# Side-chain changes in a minibinder against a TusA family sulfurtransferase

The target is a bacterial sulfurtransferase of the TusA family.

Target sequence: MKFVKDIKADDTLDLVCRMCPLHLLEPGEKLACMKEGQVLEVLTDYDGALEDIPSWCEKCGQEFIGIEEDEDCYKLYIRKKKGNGDGKESVSG

Starting binder sequence: GEEERIRRNFENFLKYLEKYDEEEKIRRLRKGVIILVDFGYLDSRDALIFYEYIGERGLREAMIEVFEALVKILPEIREELERVFEKYQ

All structures and binding outcomes here are computed predictions, and none has been measured.

Design 1. D46S and F50Y change the third helix of the starting binder, which has no reliable pose from which to read contacts. Versus the start, the pair is predicted to bind far better, and it becomes the running best. The binder now settles on the target, yet neither new residue makes steady contact. The benefit may be indirect, perhaps through the binder's fold, and cannot be assigned to either change.

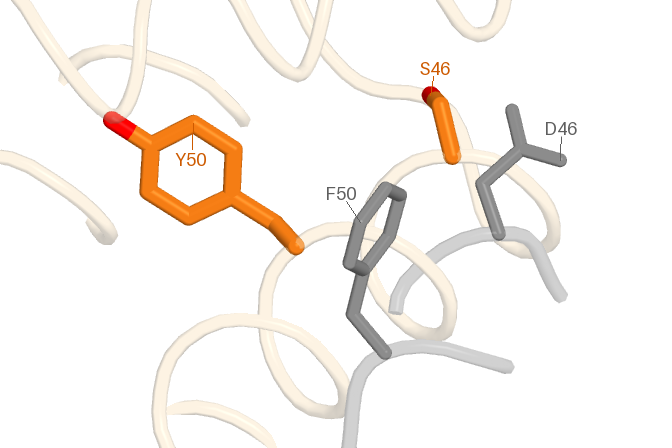
D46S and F50Y, with old side chains gray and new ones orange; target residues, blue in close-ups, are too distant to appear here. Only one of the repeated predictions is pictured each time, with dashes for its possible hydrogen bonds; the text follows the consensus of the predictions, so the two can differ.

Design 2. N12F in the first helix and L48S in the third replace residues with no steady target contact. The model says they likely diminish binding greatly. F12 only grazes target C17 and L22, and S48 makes no lasting contact. Binder Y16 gains target L25, while binder F39 loses target S55. These small shifts explain little, though losing a leucine could weaken the binder's own packing.

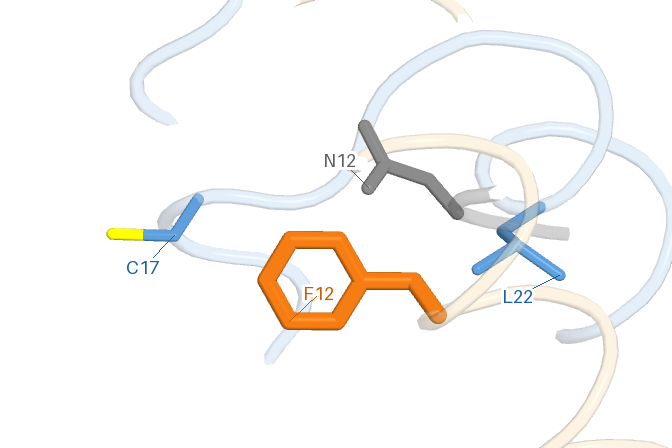
N12F beside target C17 and L22.

Design 3. K31I and D38G alter the second helix, where K31 rests against target L25 and D38 brushes target K59 and V91. The predicted result is a large affinity loss, with no dependable pose. Glycine tends to destabilize helices, and isoleucine replaces a flexible, charged side chain with a branched, neutral one, so either could be responsible.

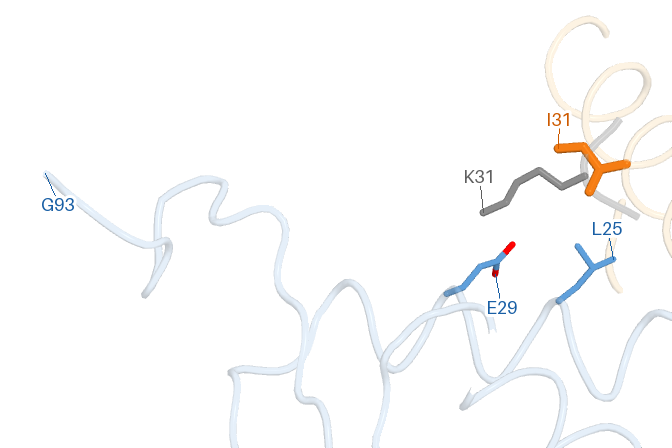
K31I with target L25 and E29.

Design 4. R27H and I35Y also lie in the second helix. R27 has no steady partner, while I35 sits against target P21, L24 and L25. If we introduce both, we can expect looser binding. Y35 keeps those neighbours and adds packing and a hydrogen bond to target W56, H27 skims target E89 and V91, and the pose shifts. The larger ring may gain its contacts at the expense of the overall fit.

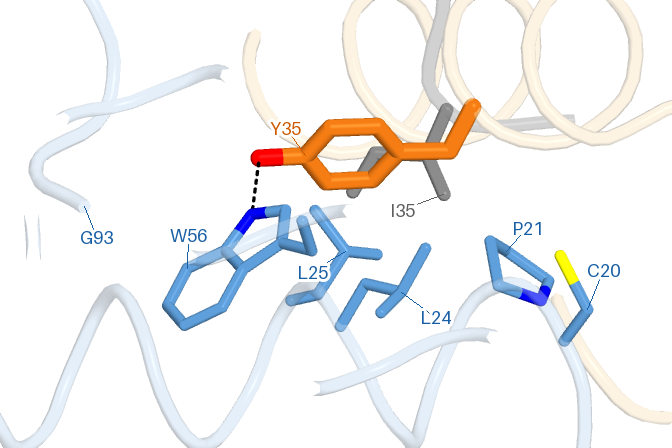
I35Y among target P21, L24, L25 and W56.

Design 5. I35T comes with F39R. I35 covers target P21, L24 and L25, and F39, a helical turn along, meets target L24, D52, S55, W56 and K59. This binder is predicted to hold the target far more loosely, and the model cannot place it reliably. Two polar replacements probably strip away much of the hydrophobic surface that fits around target L24.

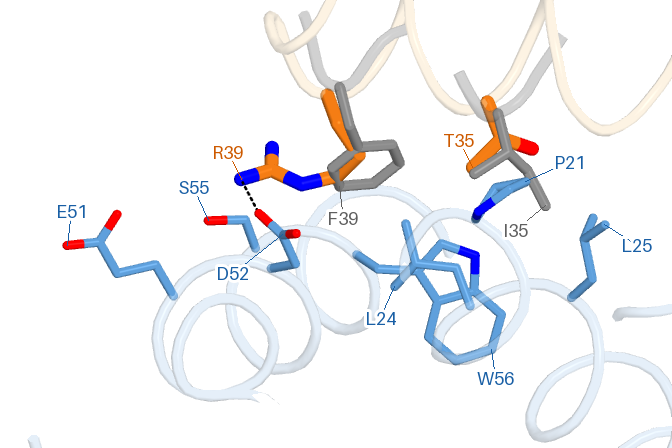
F39R and I35T with target P21, L24, L25, D52 and W56.

Design 6. N12F is paired with D38E. N12 has no steady contact, and D38 only brushes target K59 and V91. With both installed, the binder is predicted to be superior, and it becomes the running best, carrying D46S and F50Y forward too. F12 lies against target R18, M19 and L22, while E38 has no steady partner. Binder Y16 gains packing with target R18 and a hydrogen bond to target E26, although binder E24 nears the like-charged target E29. An aromatic ring plausibly suits the nonpolar parts of this target loop, but design 2 also contains N12F, so the accompanying change matters.

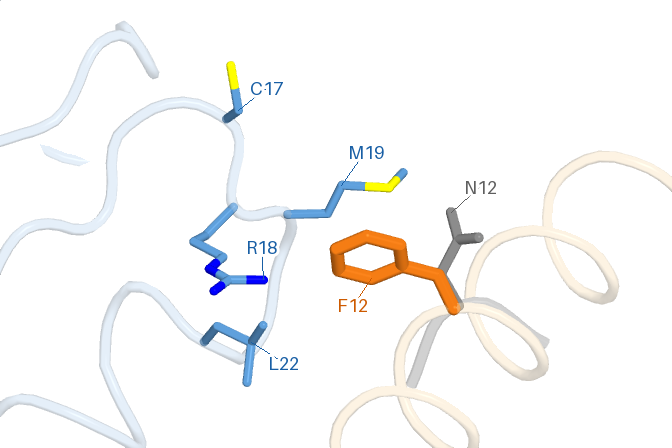
N12F with target C17, R18, M19 and L22.

Design 7. L36M changes a second-helix leucine that touches target C20 and P21, and A47G a third-helix alanine without steady target contact. Versus the running best, modelled binding is much worse. M36 keeps both partners, and G47 gains none. Binder N9 picks up target M19, but binder F12 loses target M19 and L22, and binder Y16 loses target R18. Glycine may loosen the fold, or methionine may reseat the interface.

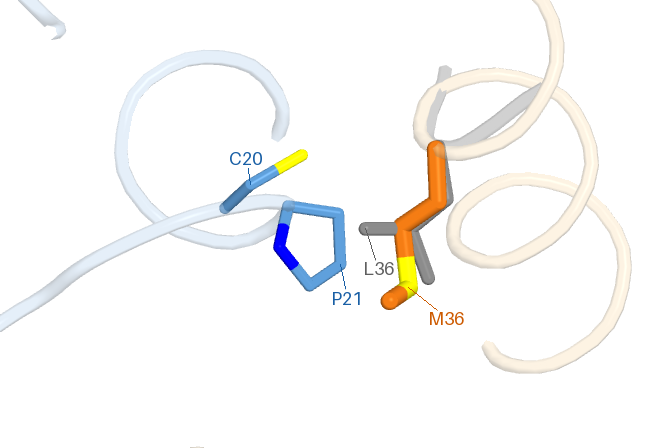
L36M beside target C20 and P21.

Design 8. R27A and Y41F each remove a polar group. In the running best, R27 forms a salt bridge with target E29. Y41, in a binder loop, nestles among target C20, H23, Y46 and D52, hydrogen bonding to the last two. From what the model says, binding likely falls sharply, and no trustworthy pose emerges. Alanine cannot form the salt bridge and phenylalanine lacks the hydroxyl, so both losses may count.

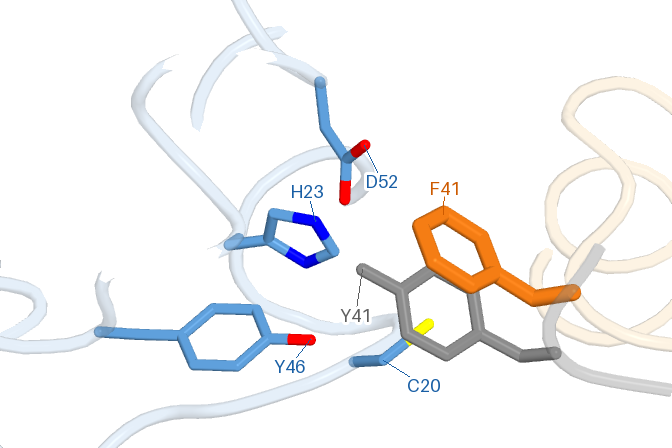
Y41F among target C20, H23, Y46 and D52.

Design 9. G32L and F39P change the second helix, where G32 lightly touches target P21 and L25, and F39 covers target L24, D52, W56 and K59. The variant gives a large loss in predicted affinity, and its placement is uncertain. Proline removes both the aromatic ring and a backbone hydrogen bond donor, while leucine may crowd a spot where glycine allows close approach.

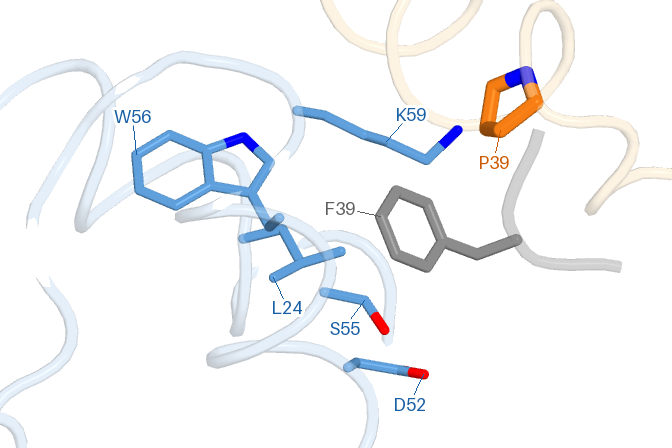
F39P laid onto the earlier design's pose, with target L24, D52, W56 and K59.

Design 10. L42R, in the loop after the second helix, joins L48S. Neither leucine contacts the target steadily. If we make these changes, we should expect much looser binding. R42 forms a salt bridge with target E51 and S48 has no partner, but the pose moves and binder Y16 loses target R18 and E26. The leucines may support the binder's shape in a way that a new salt bridge cannot offset.

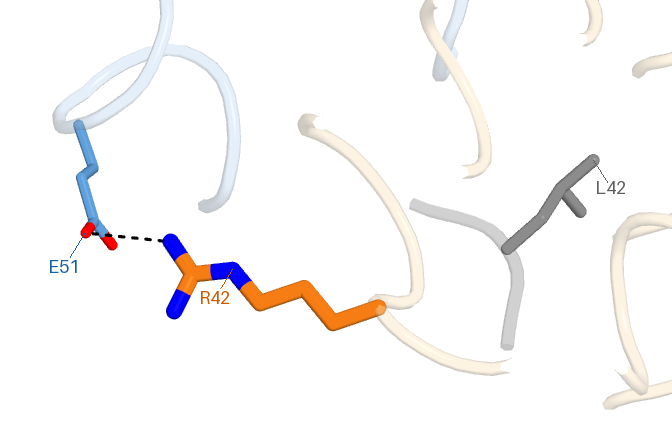
L42R and target E51, with the old binder laid onto the new pose.

Design 11. L42R now accompanies Y50E, again at positions without steady target contact. This binder is predicted to grip more loosely. R42 sits near target K59, also positive, and E50 finds no partner. In the shifted pose, binder F12 trades target M19 and L22 for C17, and binder Y16 leaves target R18. Repulsion and displaced first-helix packing may both contribute.

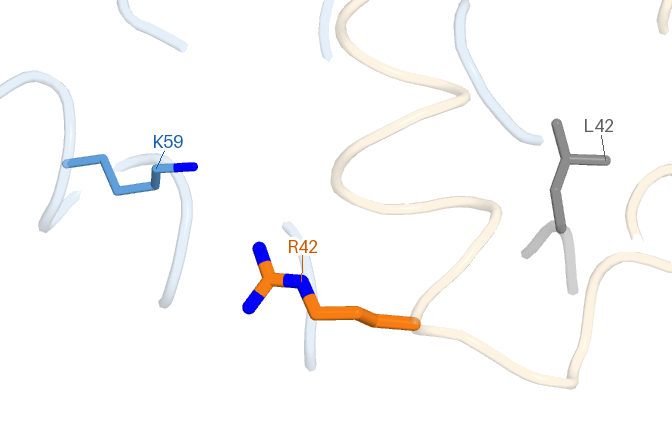
L42R and target K59, with the old binder laid onto the new pose.

Design 12. K31E reverses the charge of a lysine that lies against target L25 and forms a salt bridge with target E29. I35M replaces the isoleucine on target P21, L24 and L25. With these installed, the binder is expected to be far inferior, and it has no reliable pose. E31 would probably repel target E29, and flexible methionine may fit the hydrophobic patch less snugly.

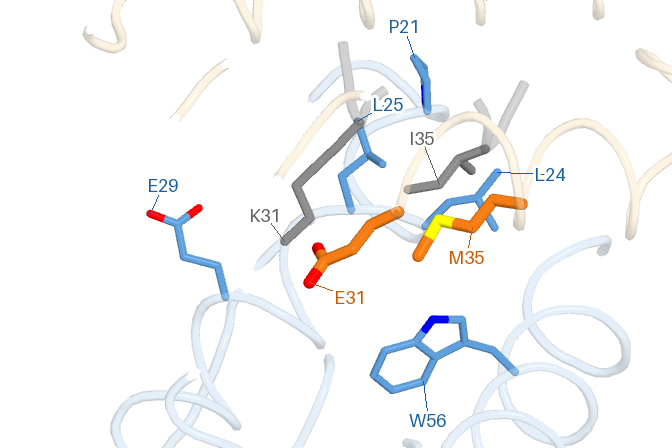
I35M and K31E with target P21, L24, L25 and E29.

Design 13. L42R is combined with K72E in the fourth helix, where the old lysine likewise has no steady target contact. Against the running best, computed binding is far worse. R42 just reaches target D52, and E72 has no partner. Binder F12 loses target M19 and L22, and binder Y41 loses target C20. Designs 10, 11 and 13 all disturb first-helix contacts, suggesting a supporting role for L42, though none changes it alone.

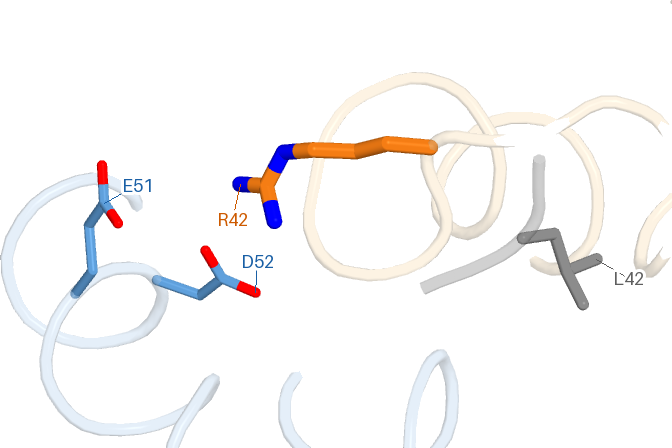
L42R near target E51 and D52, with the old binder laid onto the new pose.

Design 14. G32N and L36F enlarge residues a turn apart. G32 grazes target P21 and L25, and L36 rests on target C20 and P21. The model indicates that binding likely weakens greatly, and it finds no convincing placement. Space around the target's rigid P21 may be too tight for the added bulk.

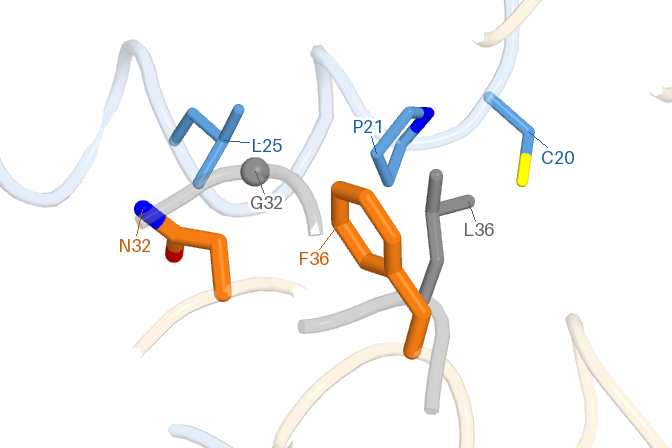
L36F and G32N with target C20, P21 and L25.

Design 15. F13M replaces a first-helix ring lying on target P21, L22 and L25. R28N replaces a second-helix arginine that presses against target E29 and forms a salt bridge with it. Predicted affinity drops steeply, and the pose is unresolved. Losing the ring's broad surface, the charge pairing, or both could explain this.

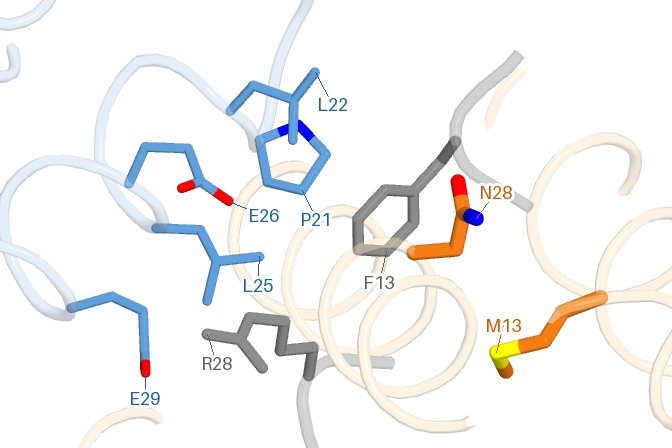
R28N and F13M laid onto the earlier design's pose, with target P21, L22, L25 and E29.

Design 16. R27K shortens a residue paired with target E29, and I35V trims the one on target P21, L24 and L25. If we introduce them, the model shows much looser binding. K27 holds no steady contact, and V35 no longer reaches target L25. Binder K31 also loses its salt bridge, and binder Y16 leaves target R18. Reach seems to matter even when charge and hydrophobicity are preserved.

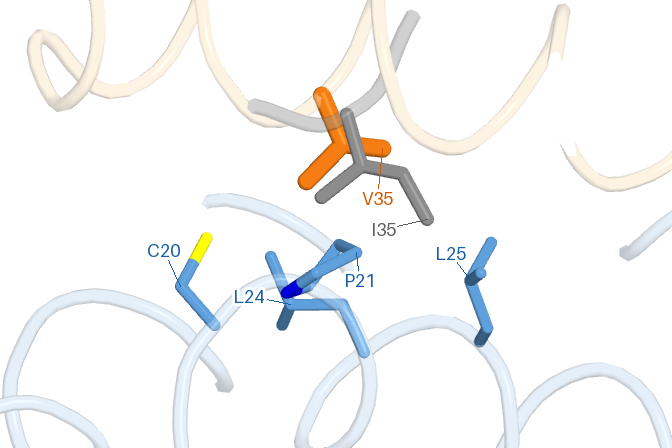
I35V with target C20, P21, L24 and L25.

Design 17. F13V and I35L change two residues that share target P21 and L25, with F13 also touching target L22 and I35 target L24. This binder is predicted to attach far more loosely, with no settled pose. Valine is much smaller than phenylalanine and leucine branches differently from isoleucine, so the patch probably selects for shape as well as hydrophobicity.

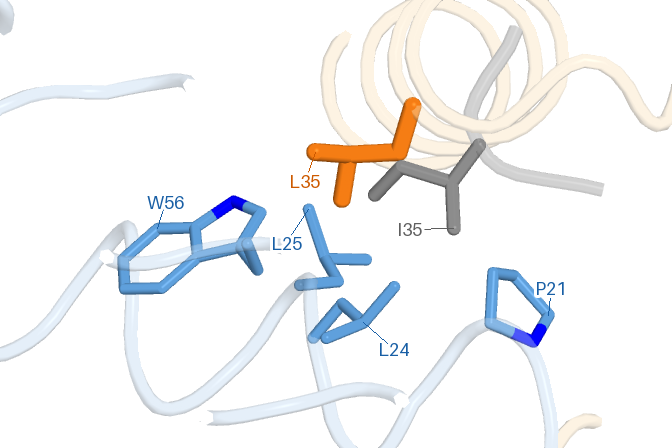
I35L with target P21, L24, L25 and W56.

Design 18. F10L in the first helix and V33L in the second replace residues without steady target contacts. With both in place, the binder is modelled as greatly inferior and cannot be positioned with confidence. Target contacts do not explain this, but the changes may upset packing between the binder's helices.

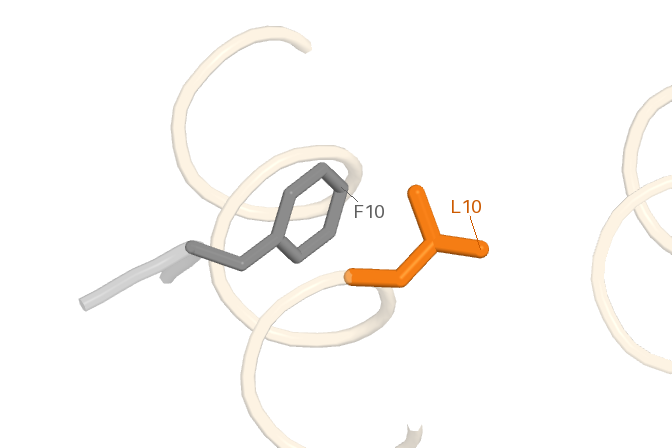
F10L laid onto the earlier design's pose, with no target residue near enough to draw.

Design 19. L36M and Y41F come together. L36 touches target C20 and P21, while Y41 meets target C20 and H23 and hydrogen bonds to target Y46 and D52. Versus the running best, the pair is predicted to bind worse. M36 retains its partners, but F41 keeps only target C20, suggesting that the hydroxyl holds the ring in place. Binder Y16 loses target R18, and binder K31 its salt bridge. The decline is smaller than in designs 7 and 8, hinting that A47G and R27A carry costs of their own.

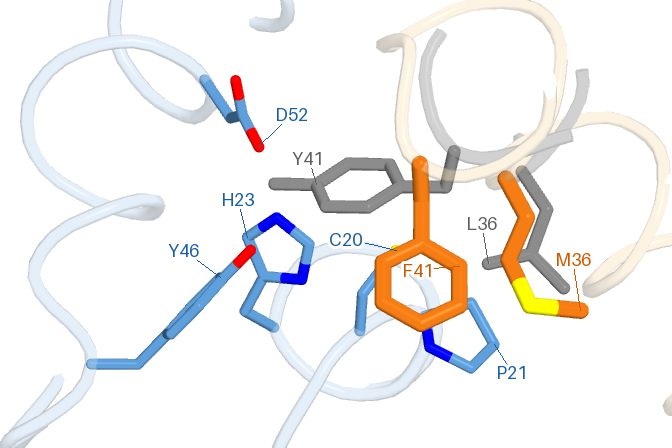
Y41F and L36M with target C20, P21, H23, Y46 and D52.

The overall best is design 6, which carries N12F, D38E, D46S and F50Y and is predicted to bind far better than the start.

Final binder sequence: GEEERIRRNFEFFLKYLEKYDEEEKIRRLRKGVIILVEFGYLDSRSALIYYEYIGERGLREAMIEVFEALVKILPEIREELERVFEKYQ

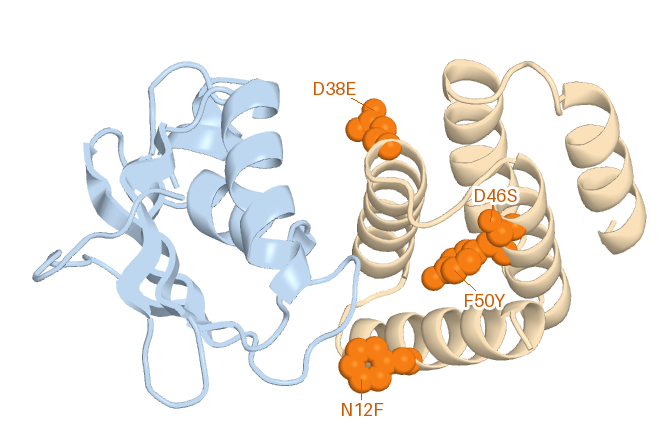
The whole final complex, with the target pale blue, the binder pale orange and side chains that differ from the start as orange spheres.

The predictions favor a closely fitted hydrophobic face over the target's stretch from R18 to L25. On the binder, this means aromatic F12, F13 and Y16 in the first helix, with I35, L36 and F39 in the second, the last extending to target W56. Every design that replaces binder I35 or enlarges binder G32 fares worse, though always alongside another change.

Around that face, the predictions favor long, positive side chains at binder R27, R28 and K31 to pair with target E29. They also favor tyrosines that can hydrogen bond, binder Y16 to target E26 and binder Y41 to target Y46 and D52. They argue against an acid at binder position 31, arginine at 42, new glycines or prolines in helices, and polar, larger or smaller substitutes in the central hydrophobic patch. Binder positions without steady target contact deserve care too: the favored design has S46 and Y50 and keeps F10, V33, L42 and L48, which may help hold the binding face in shape.